# Side-chain swaps in a minibinder against a YhbY family protein

The site on this YhbY family RNA-binding protein from Erysipelotrichia poses a mixed chemical problem. A strand offers backbone hydrogen bonds, while the helix beside it displays nonpolar side chains among charged ones. A binder has to cover the nonpolar surface without depriving the polar groups of partners.

Target sequence: MLTPQQKKTLKSLASTSKLRYQIGKNDLTPSLILMLDKALVAHELIKIDVMKGCSLPIMEIALDIANDLNAELVHVIGRVIVLYRKNKNNPKIKI

Starting binder, 83 residues: SEDEERVAAARREMVEEMEAALRAGFPADDEFFTPALIEQFNVPLRMDDGSPASEEDLEEFRALVREFARELLREVLEARRRQ

The two are predicted to dock like this:
């Protein structure tokens, strides 16, 4: 569970990171889940851009993705979802 | 927990798909599975301003996919040896 200060720090770091993973209107496929899992292992903090084809409310999508990946939901801005998951074996971000 | 089960279930499903491909006669090698997995991981990358991701970011992504493809293939081949 992230503290409010930890979320604030992660929001600041995400604002300086310019890269987004784009996902389309389809549900999370096994391959997409696995790729996002690997991205979290490599980077701990990622941004996901949900493309316009998806009809579900963005917060519902964000919570589903965070749960599927065992990740903390840091922030939602428009259609961009910010996720964090600590890599206990090789931590990258100090918070 | 149930959340960790989703990633594990997705991994099992991918391994089963690779096993099925091997039974159907597709080659058990990196030149086959890496391009096929890159195609399955069709996850576009872009910058916040909408511009294309840099070549460095794209190559890092491709390296992640290559590493993952080899990991999966090793797991599938190990499972076949136990049979």

All structures and binding changes described here are computed by a model that evaluates predicted interfaces; none is measured. Each variant is made from the best design so far and compared with it. Swaps always refer to the binder, and target residues are identified as such.

## 1. R11V

Binder R11, in the first helix, rests against target L34, with its positive charge near target K38. R11V is predicted to diminish binding sharply and is dropped. The model cannot place the variant reliably. Arginine's long aliphatic stem may be worth more than the charge repulsion costs.

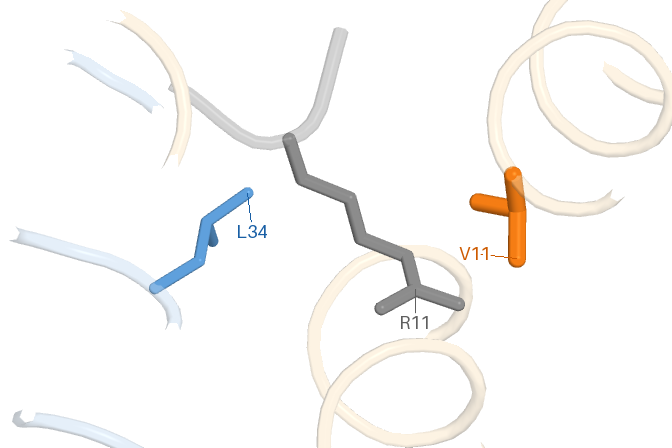
R11V is laid onto the earlier design's pose beside target L34, with the old side chain gray, the new one orange and target residues blue. Only one of the repeated predictions is pictured each time, with dashes for its possible hydrogen bonds; some don't hold up in repeat predictions, and the text doesn't count them.

## 2. R11L, P44V, L45P and M47R

R11L changes the same helix position. The other swaps fall in the binder's strand, where P44, L45 and M47 contact target Q22, Y21 and K18, respectively. This variant is far less likely to bind, by the model, and is discarded. No dependable complex emerges. Proline at 45 could distort the strand, and arginine at 47 could repel target K18, but neither effect is isolated.

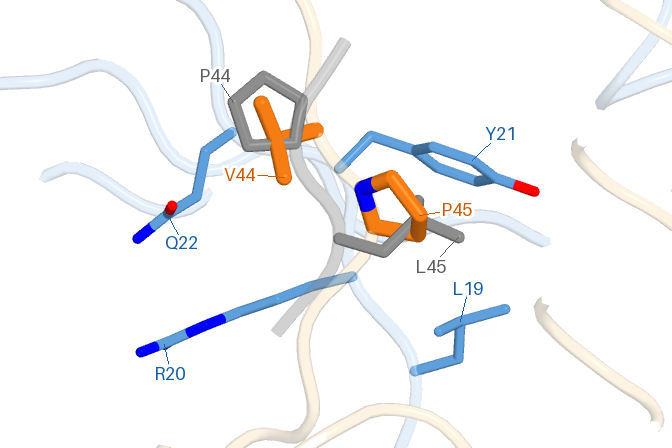
P44V and L45P are shown with target L19, R20, Y21 and Q22.

## 3. F41S

Binder F41, in the second helix, lies against target S31 and M35. The swap to serine is predicted to destabilize the complex, so F41 stays. S41 touches only M35. Binder M14, Q40 and F68 gain contacts with target P30, S31 and M35, respectively, but in this setting they apparently fail to make up for the ring.

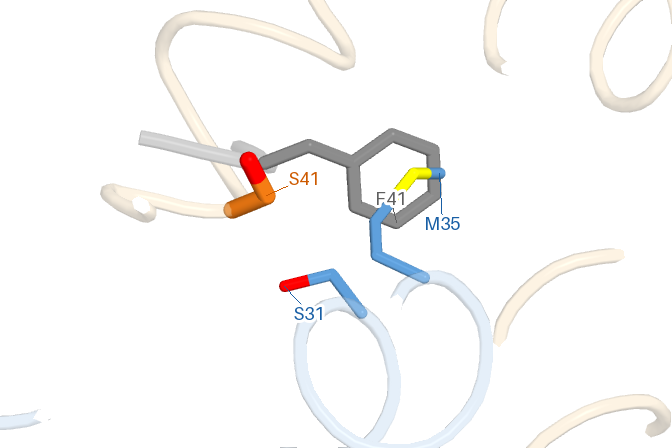
F41S is shown with target S31 and M35.

## 4. V7A, A10L, Q40F and M47E

In the binder's first helix, V7 touches target D37, and A10 touches target P30 and L34. Binder Q40 grazes target S31, and M47 meets target K18. Together, the swaps are predicted to diminish binding greatly, and none is kept. With the binding geometry uncertain, contacts cannot show which swap is responsible.

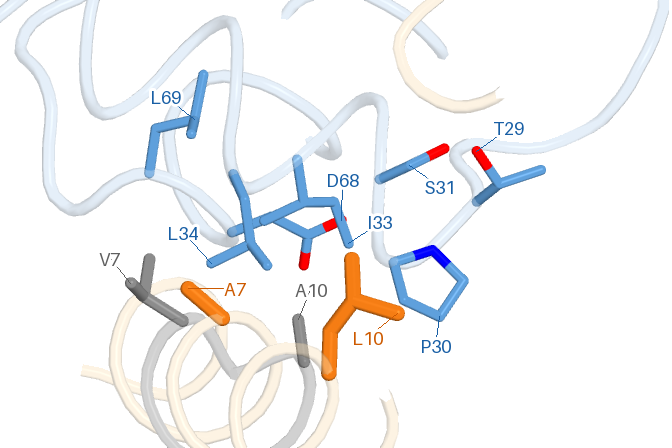
V7A and A10L are laid onto the earlier design's pose near target P30, S31, I33 and L34.

## 5. F68Y

Binder F68, in the third helix, covers target L34 and K38, and tyrosine adds a hydroxyl to its ring. The model predicts a strongly destabilized complex, and the swap is rejected. It finds no reliable arrangement of the chains. The rigid ring may hold the hydroxyl where it lacks room or a partner.

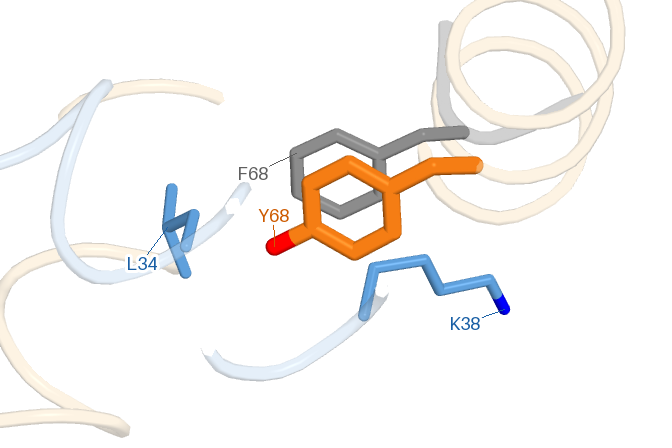
F68Y is shown with target L34 and K38.

## 6. P44Y, R46N, D48Y and F61V

Binder P44, R46 and D48 form backbone hydrogen bonds with target Q22, R20 and K18, respectively. D48 also makes salt bridges with target R20 and K47, while binder F61 contacts target Y21 and M35. Binding becomes much less likely, by the model, and the set is dropped. The variant has no trustworthy docked structure. Losing both the acidic group and the ring at 61 is a plausible cause, though the effects cannot be separated here.

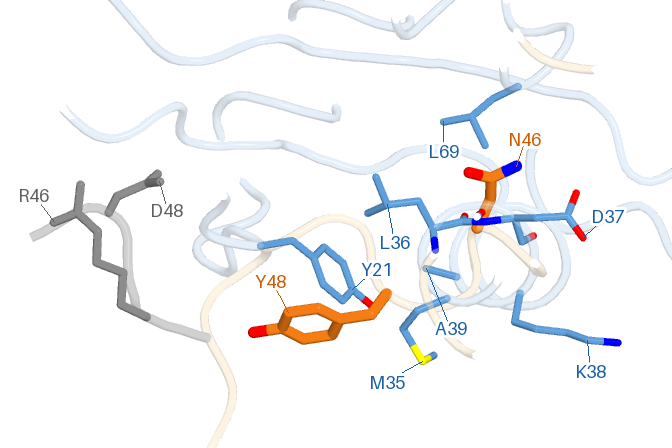
D48Y and R46N are laid onto the earlier design's pose, with target Y21, I33, M35 and K38 among the residues drawn.

## 7. P44T

Binder P44 lies against target Q22 and shares a backbone hydrogen bond with it. Threonine here is predicted to boost binding, and the variant becomes the best design so far. T44 retains the hydrogen bond but gives up the packing contact, while binder L45 now reaches target L19. Threonine suits an extended backbone better than proline does, which may help the strands align.

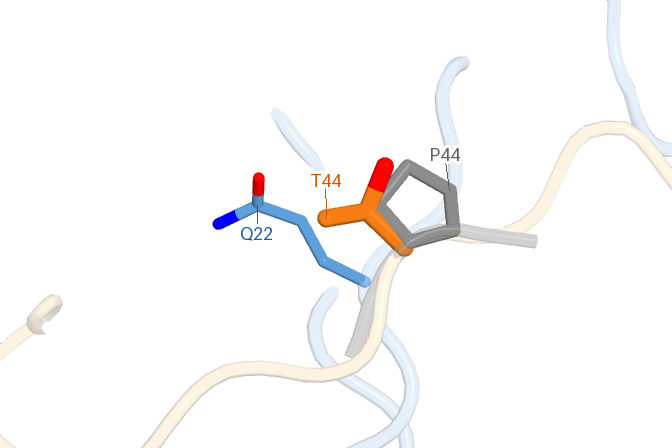
P44T is shown with target Q22.

## 8. M14D

Binder M14 extends from the first helix to target L34. With aspartate in its place, the design is far less likely to bind, by the model, so M14 remains. No credible complex is obtained. A short, charged side chain is probably a poor cover for leucine, since burying a carboxylate strips it of water.

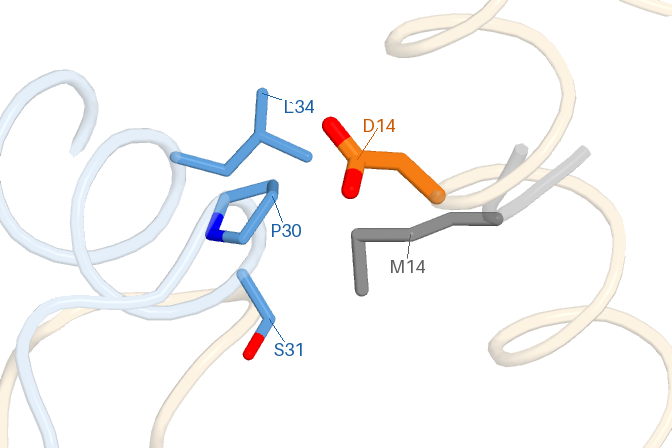
M14D is laid onto the earlier design's pose near target P30, S31 and L34.

## 9. A10S

Binder A10 sits against target P30 and L34. A10S leaves predicted binding about the same and is not adopted. S10 keeps the P30 contact and loses the one with L34. Serine is close to alanine in size, which probably explains the tolerance.

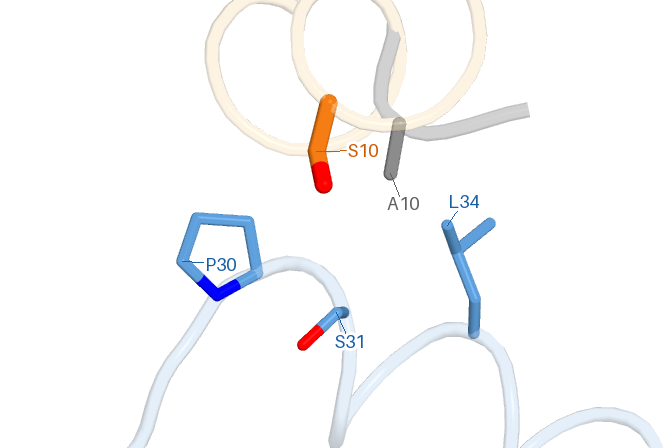
A10S is shown with target P30, S31 and L34.

## 10. D3E, A10G, Q40E and E60D

Binder D3 contacts target N67 and D68, and A10 contacts target P30 and L34. Binder Q40 meets target S31, while E60 only brushes target H43. The combination is predicted to destabilize the complex severely and is set aside.

E3 shifts to target D68 and N70, G10 and E40 make only faint contact, and D60 has no consistent partner. Glycine may also loosen the first helix, but no single swap can be blamed.

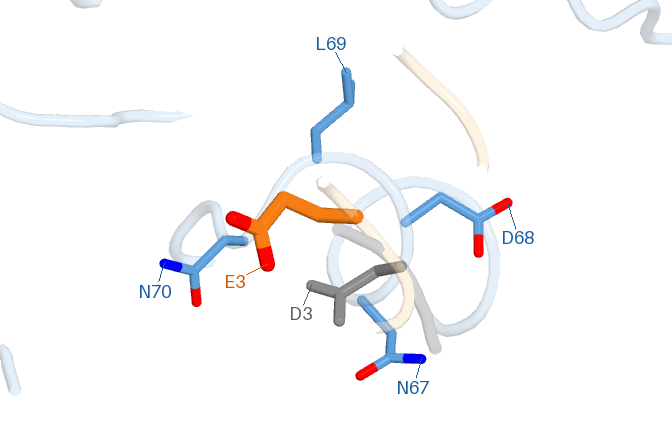
D3E is shown with target N67, D68, L69 and N70.

## 11. L64F

Binder L64, in the third helix, touches target K38 and A39. Phenylalanine makes binding less likely, by the model, and L64 is retained. F64 additionally reaches target M35 and A42, and binder D48 gains a backbone hydrogen bond to target R20. However, binder F61 loses target M35, suggesting that the new ring displaces a useful neighbor.

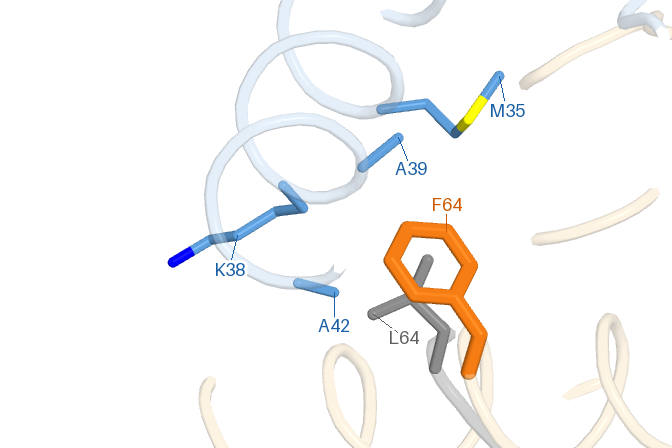
L64F is shown with target M35, K38, A39 and A42.

## 12. A10L

Binder A10, next to target P30 and L34, is now enlarged with no other change. The swap is predicted to diminish binding and is not kept. L10 contacts target P30 and S31. New contacts form elsewhere, but binder R6 loses its salt bridge with target D68, and binder R11 leaves target L34. The extra bulk seems to push the first helix out of position.

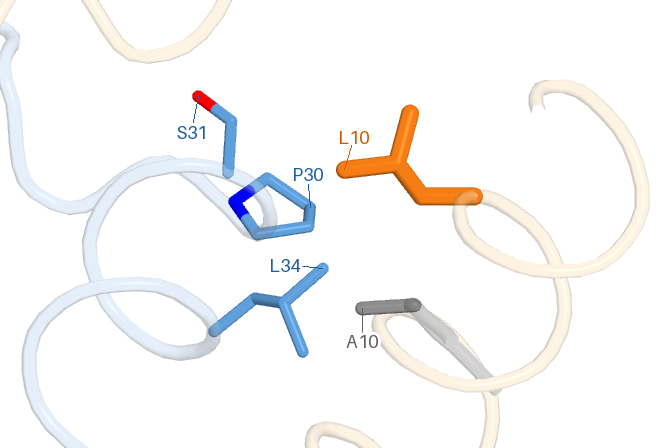
A10L is shown with target P30, S31 and L34.

## 13. E60I

Binder E60, in the third helix, has only marginal contact with target H43. For isoleucine, the prediction is a greatly destabilized complex, so the swap is discarded. The model settles on no clear binding mode, and the faint original contact does not explain so large an effect.

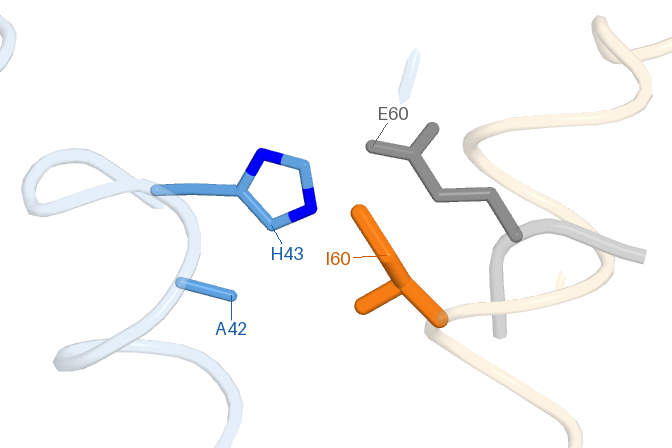
E60I is shown with target A42 and H43.

## 14. F61V

Binder F61 spans target Y21 on the strand and target M35 on the helix. Valine alone is predicted to diminish binding steeply, and F61 stays. V61 hardly reaches either residue, and binder L64 moves from target K38 to A42. A new hydrogen bond from binder E60 to target H43 does not compensate. The ring probably fills a nonpolar space that valine leaves open.

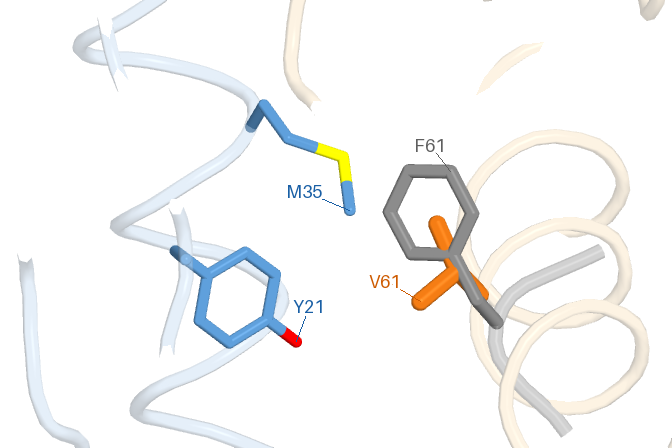
F61V is shown with target Y21 and M35.

## 15. D3N

Binder D3, near the start of the first helix, touches target N67 and D68. The neutral amide has little effect on predicted binding and is not carried forward. N3 keeps those contacts and adds hydrogen bonds to target N67, including its backbone. At this exposed edge, such bonds may simply replace bonds to water.

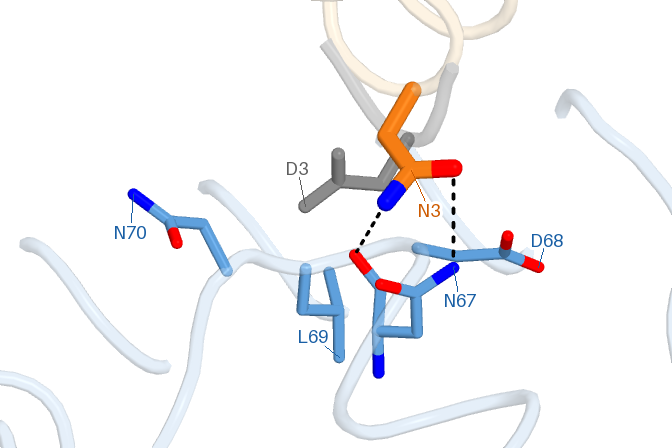
D3N is shown with target N67, D68, L69 and N70.

## 16. R46W

Binder R46 pairs with the backbone of target R20 and lays its side chain against target Q22. The tryptophan variant is much less likely to bind, by the model, and is rejected. Its placement on the target is unresolved. A broad, rigid indole may not fit where a flexible chain lay across the paired strands.

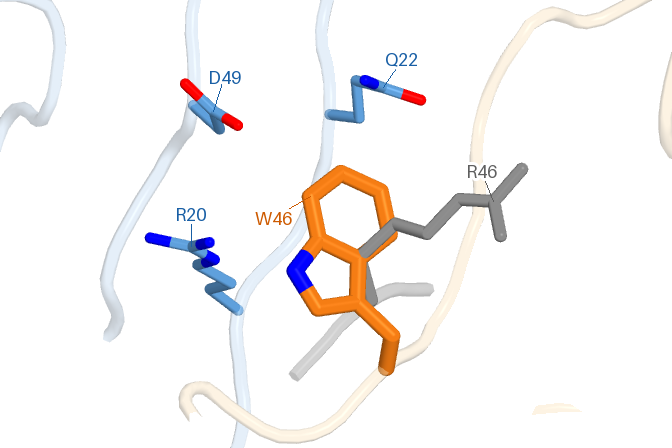
R46W is shown with target R20, Q22 and D49.

## 17. F41S, R46M, E60T and F68Q

Binder F41 contacts target S31 and M35, and R46 contacts target R20 and Q22. Binder E60 skims target H43, while F68 covers target L34 and K38. These swaps are jointly predicted to stabilize the complex, and all are carried forward in the new best design so far.

S41 keeps target M35 and forms a hydrogen bond, involving backbone, with target S31. M46 preserves the strand pairing and lies against both R20 and Q22 of the target, without bringing a like charge near R20. Q68 retains the old contacts and bonds to the backbone of target L34, while T60 has no lasting partner. Binder V7, A10 and E13 gain contacts with target D37, I33 and P30, respectively.

No swap can be credited individually. F41S alone was unfavorable in variant 3, so its effect may depend on these companions or on T44.

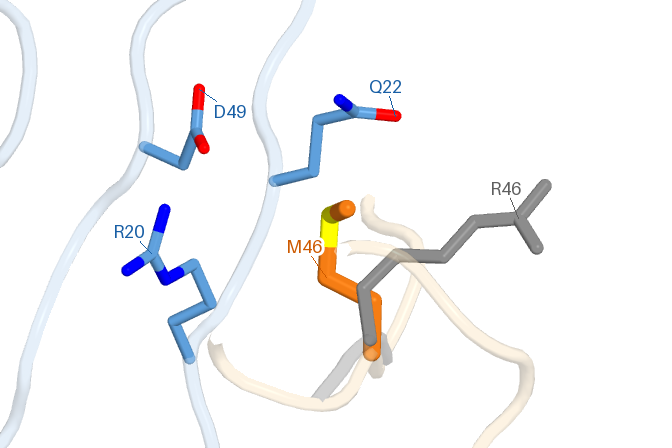
R46M is shown with target R20, Q22 and D49.

## 18. E4R, R6K, D48M and F61W

Binder E4 grazes target N70. Binder R6 bonds to the backbone of target L28, touches target I33 and forms a salt bridge with target D68. Binder D48 is salt-bridged to target R20 and K47, and F61 contacts target Y21 and M35. The model predicts diminished binding for this set, which is dropped.

R4 remains peripheral, and W61 keeps the same partners. K6 retains only a packing contact with target D68. M48 keeps the backbone bond to target K18 and reaches target V80, but cannot form salt bridges. The lost polar interactions at 6 and 48 are a likely cause, though neither is tested alone.

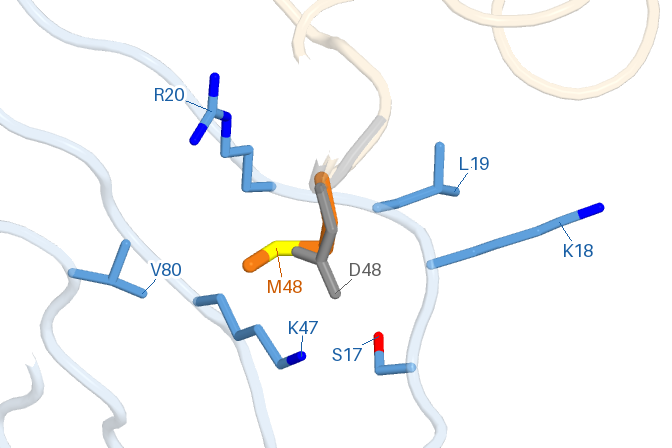
D48M is shown with target K18, R20, K47 and V80 among its neighbors.

## 19. D3N

In the current design, binder D3 lies against target N67 and N70. With asparagine, the design is about as likely to bind, by the model, and D3 is kept. N3 hydrogen-bonds to target N70 and loses the N67 contact. As before, an added bond at the rim appears to matter little.

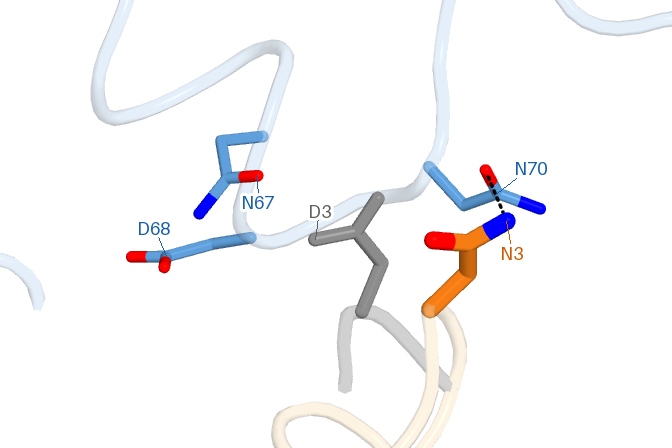
D3N is shown with target N67, D68 and N70.

## The final design and what the target favors

The best design overall is variant 17, which carries F41S, P44T, R46M, E60T and F68Q. It is far more likely to bind than the starting design, by the model, and its interface is predicted with confidence.

Final sequence: SEDEERVAAARREMVEEMEAALRAGFPADDEFFTPALIEQSNVTLMMDDGSPASEEDLETFRALVREQARELLREVLEARRRQ

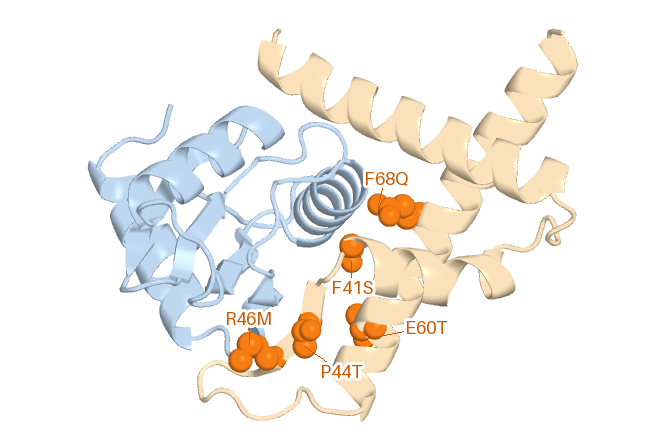
The whole final complex is shown with the target pale blue, the binder pale orange and side chains that differ from the start as orange spheres.

The predictions favor a binder strand that pairs, through positions 44, 46 and 48, with the backbone of target Q22, R20 and K18. Threonine is preferred to proline at 44. Position 46 accommodates a flexible chain such as methionine or arginine, and aspartate at 48 complements target R20 and K47.

Over the target's nonpolar surface, the model favors phenylalanine at binder position 61 for target Y21 and M35, with leucine nearby at 64. Target L34 is best covered by the long side chains of binder R11 and M14, while a small residue at 10 leaves room for target P30. Around this patch, binder R6 pairs with target D68, and binder E67 and E71 pair with target K38. Binder S41 and Q68 add hydrogen bonds, but are supported only as part of a combination. Position 3 accepts aspartate or asparagine.

The predictions argue against extra bulk at binder positions 10, 46 and 64, valine at 11 or 61, aspartate at 14, isoleucine at 60 and tyrosine at 68. They also suggest that a new contact is worth little if it displaces one that already fits.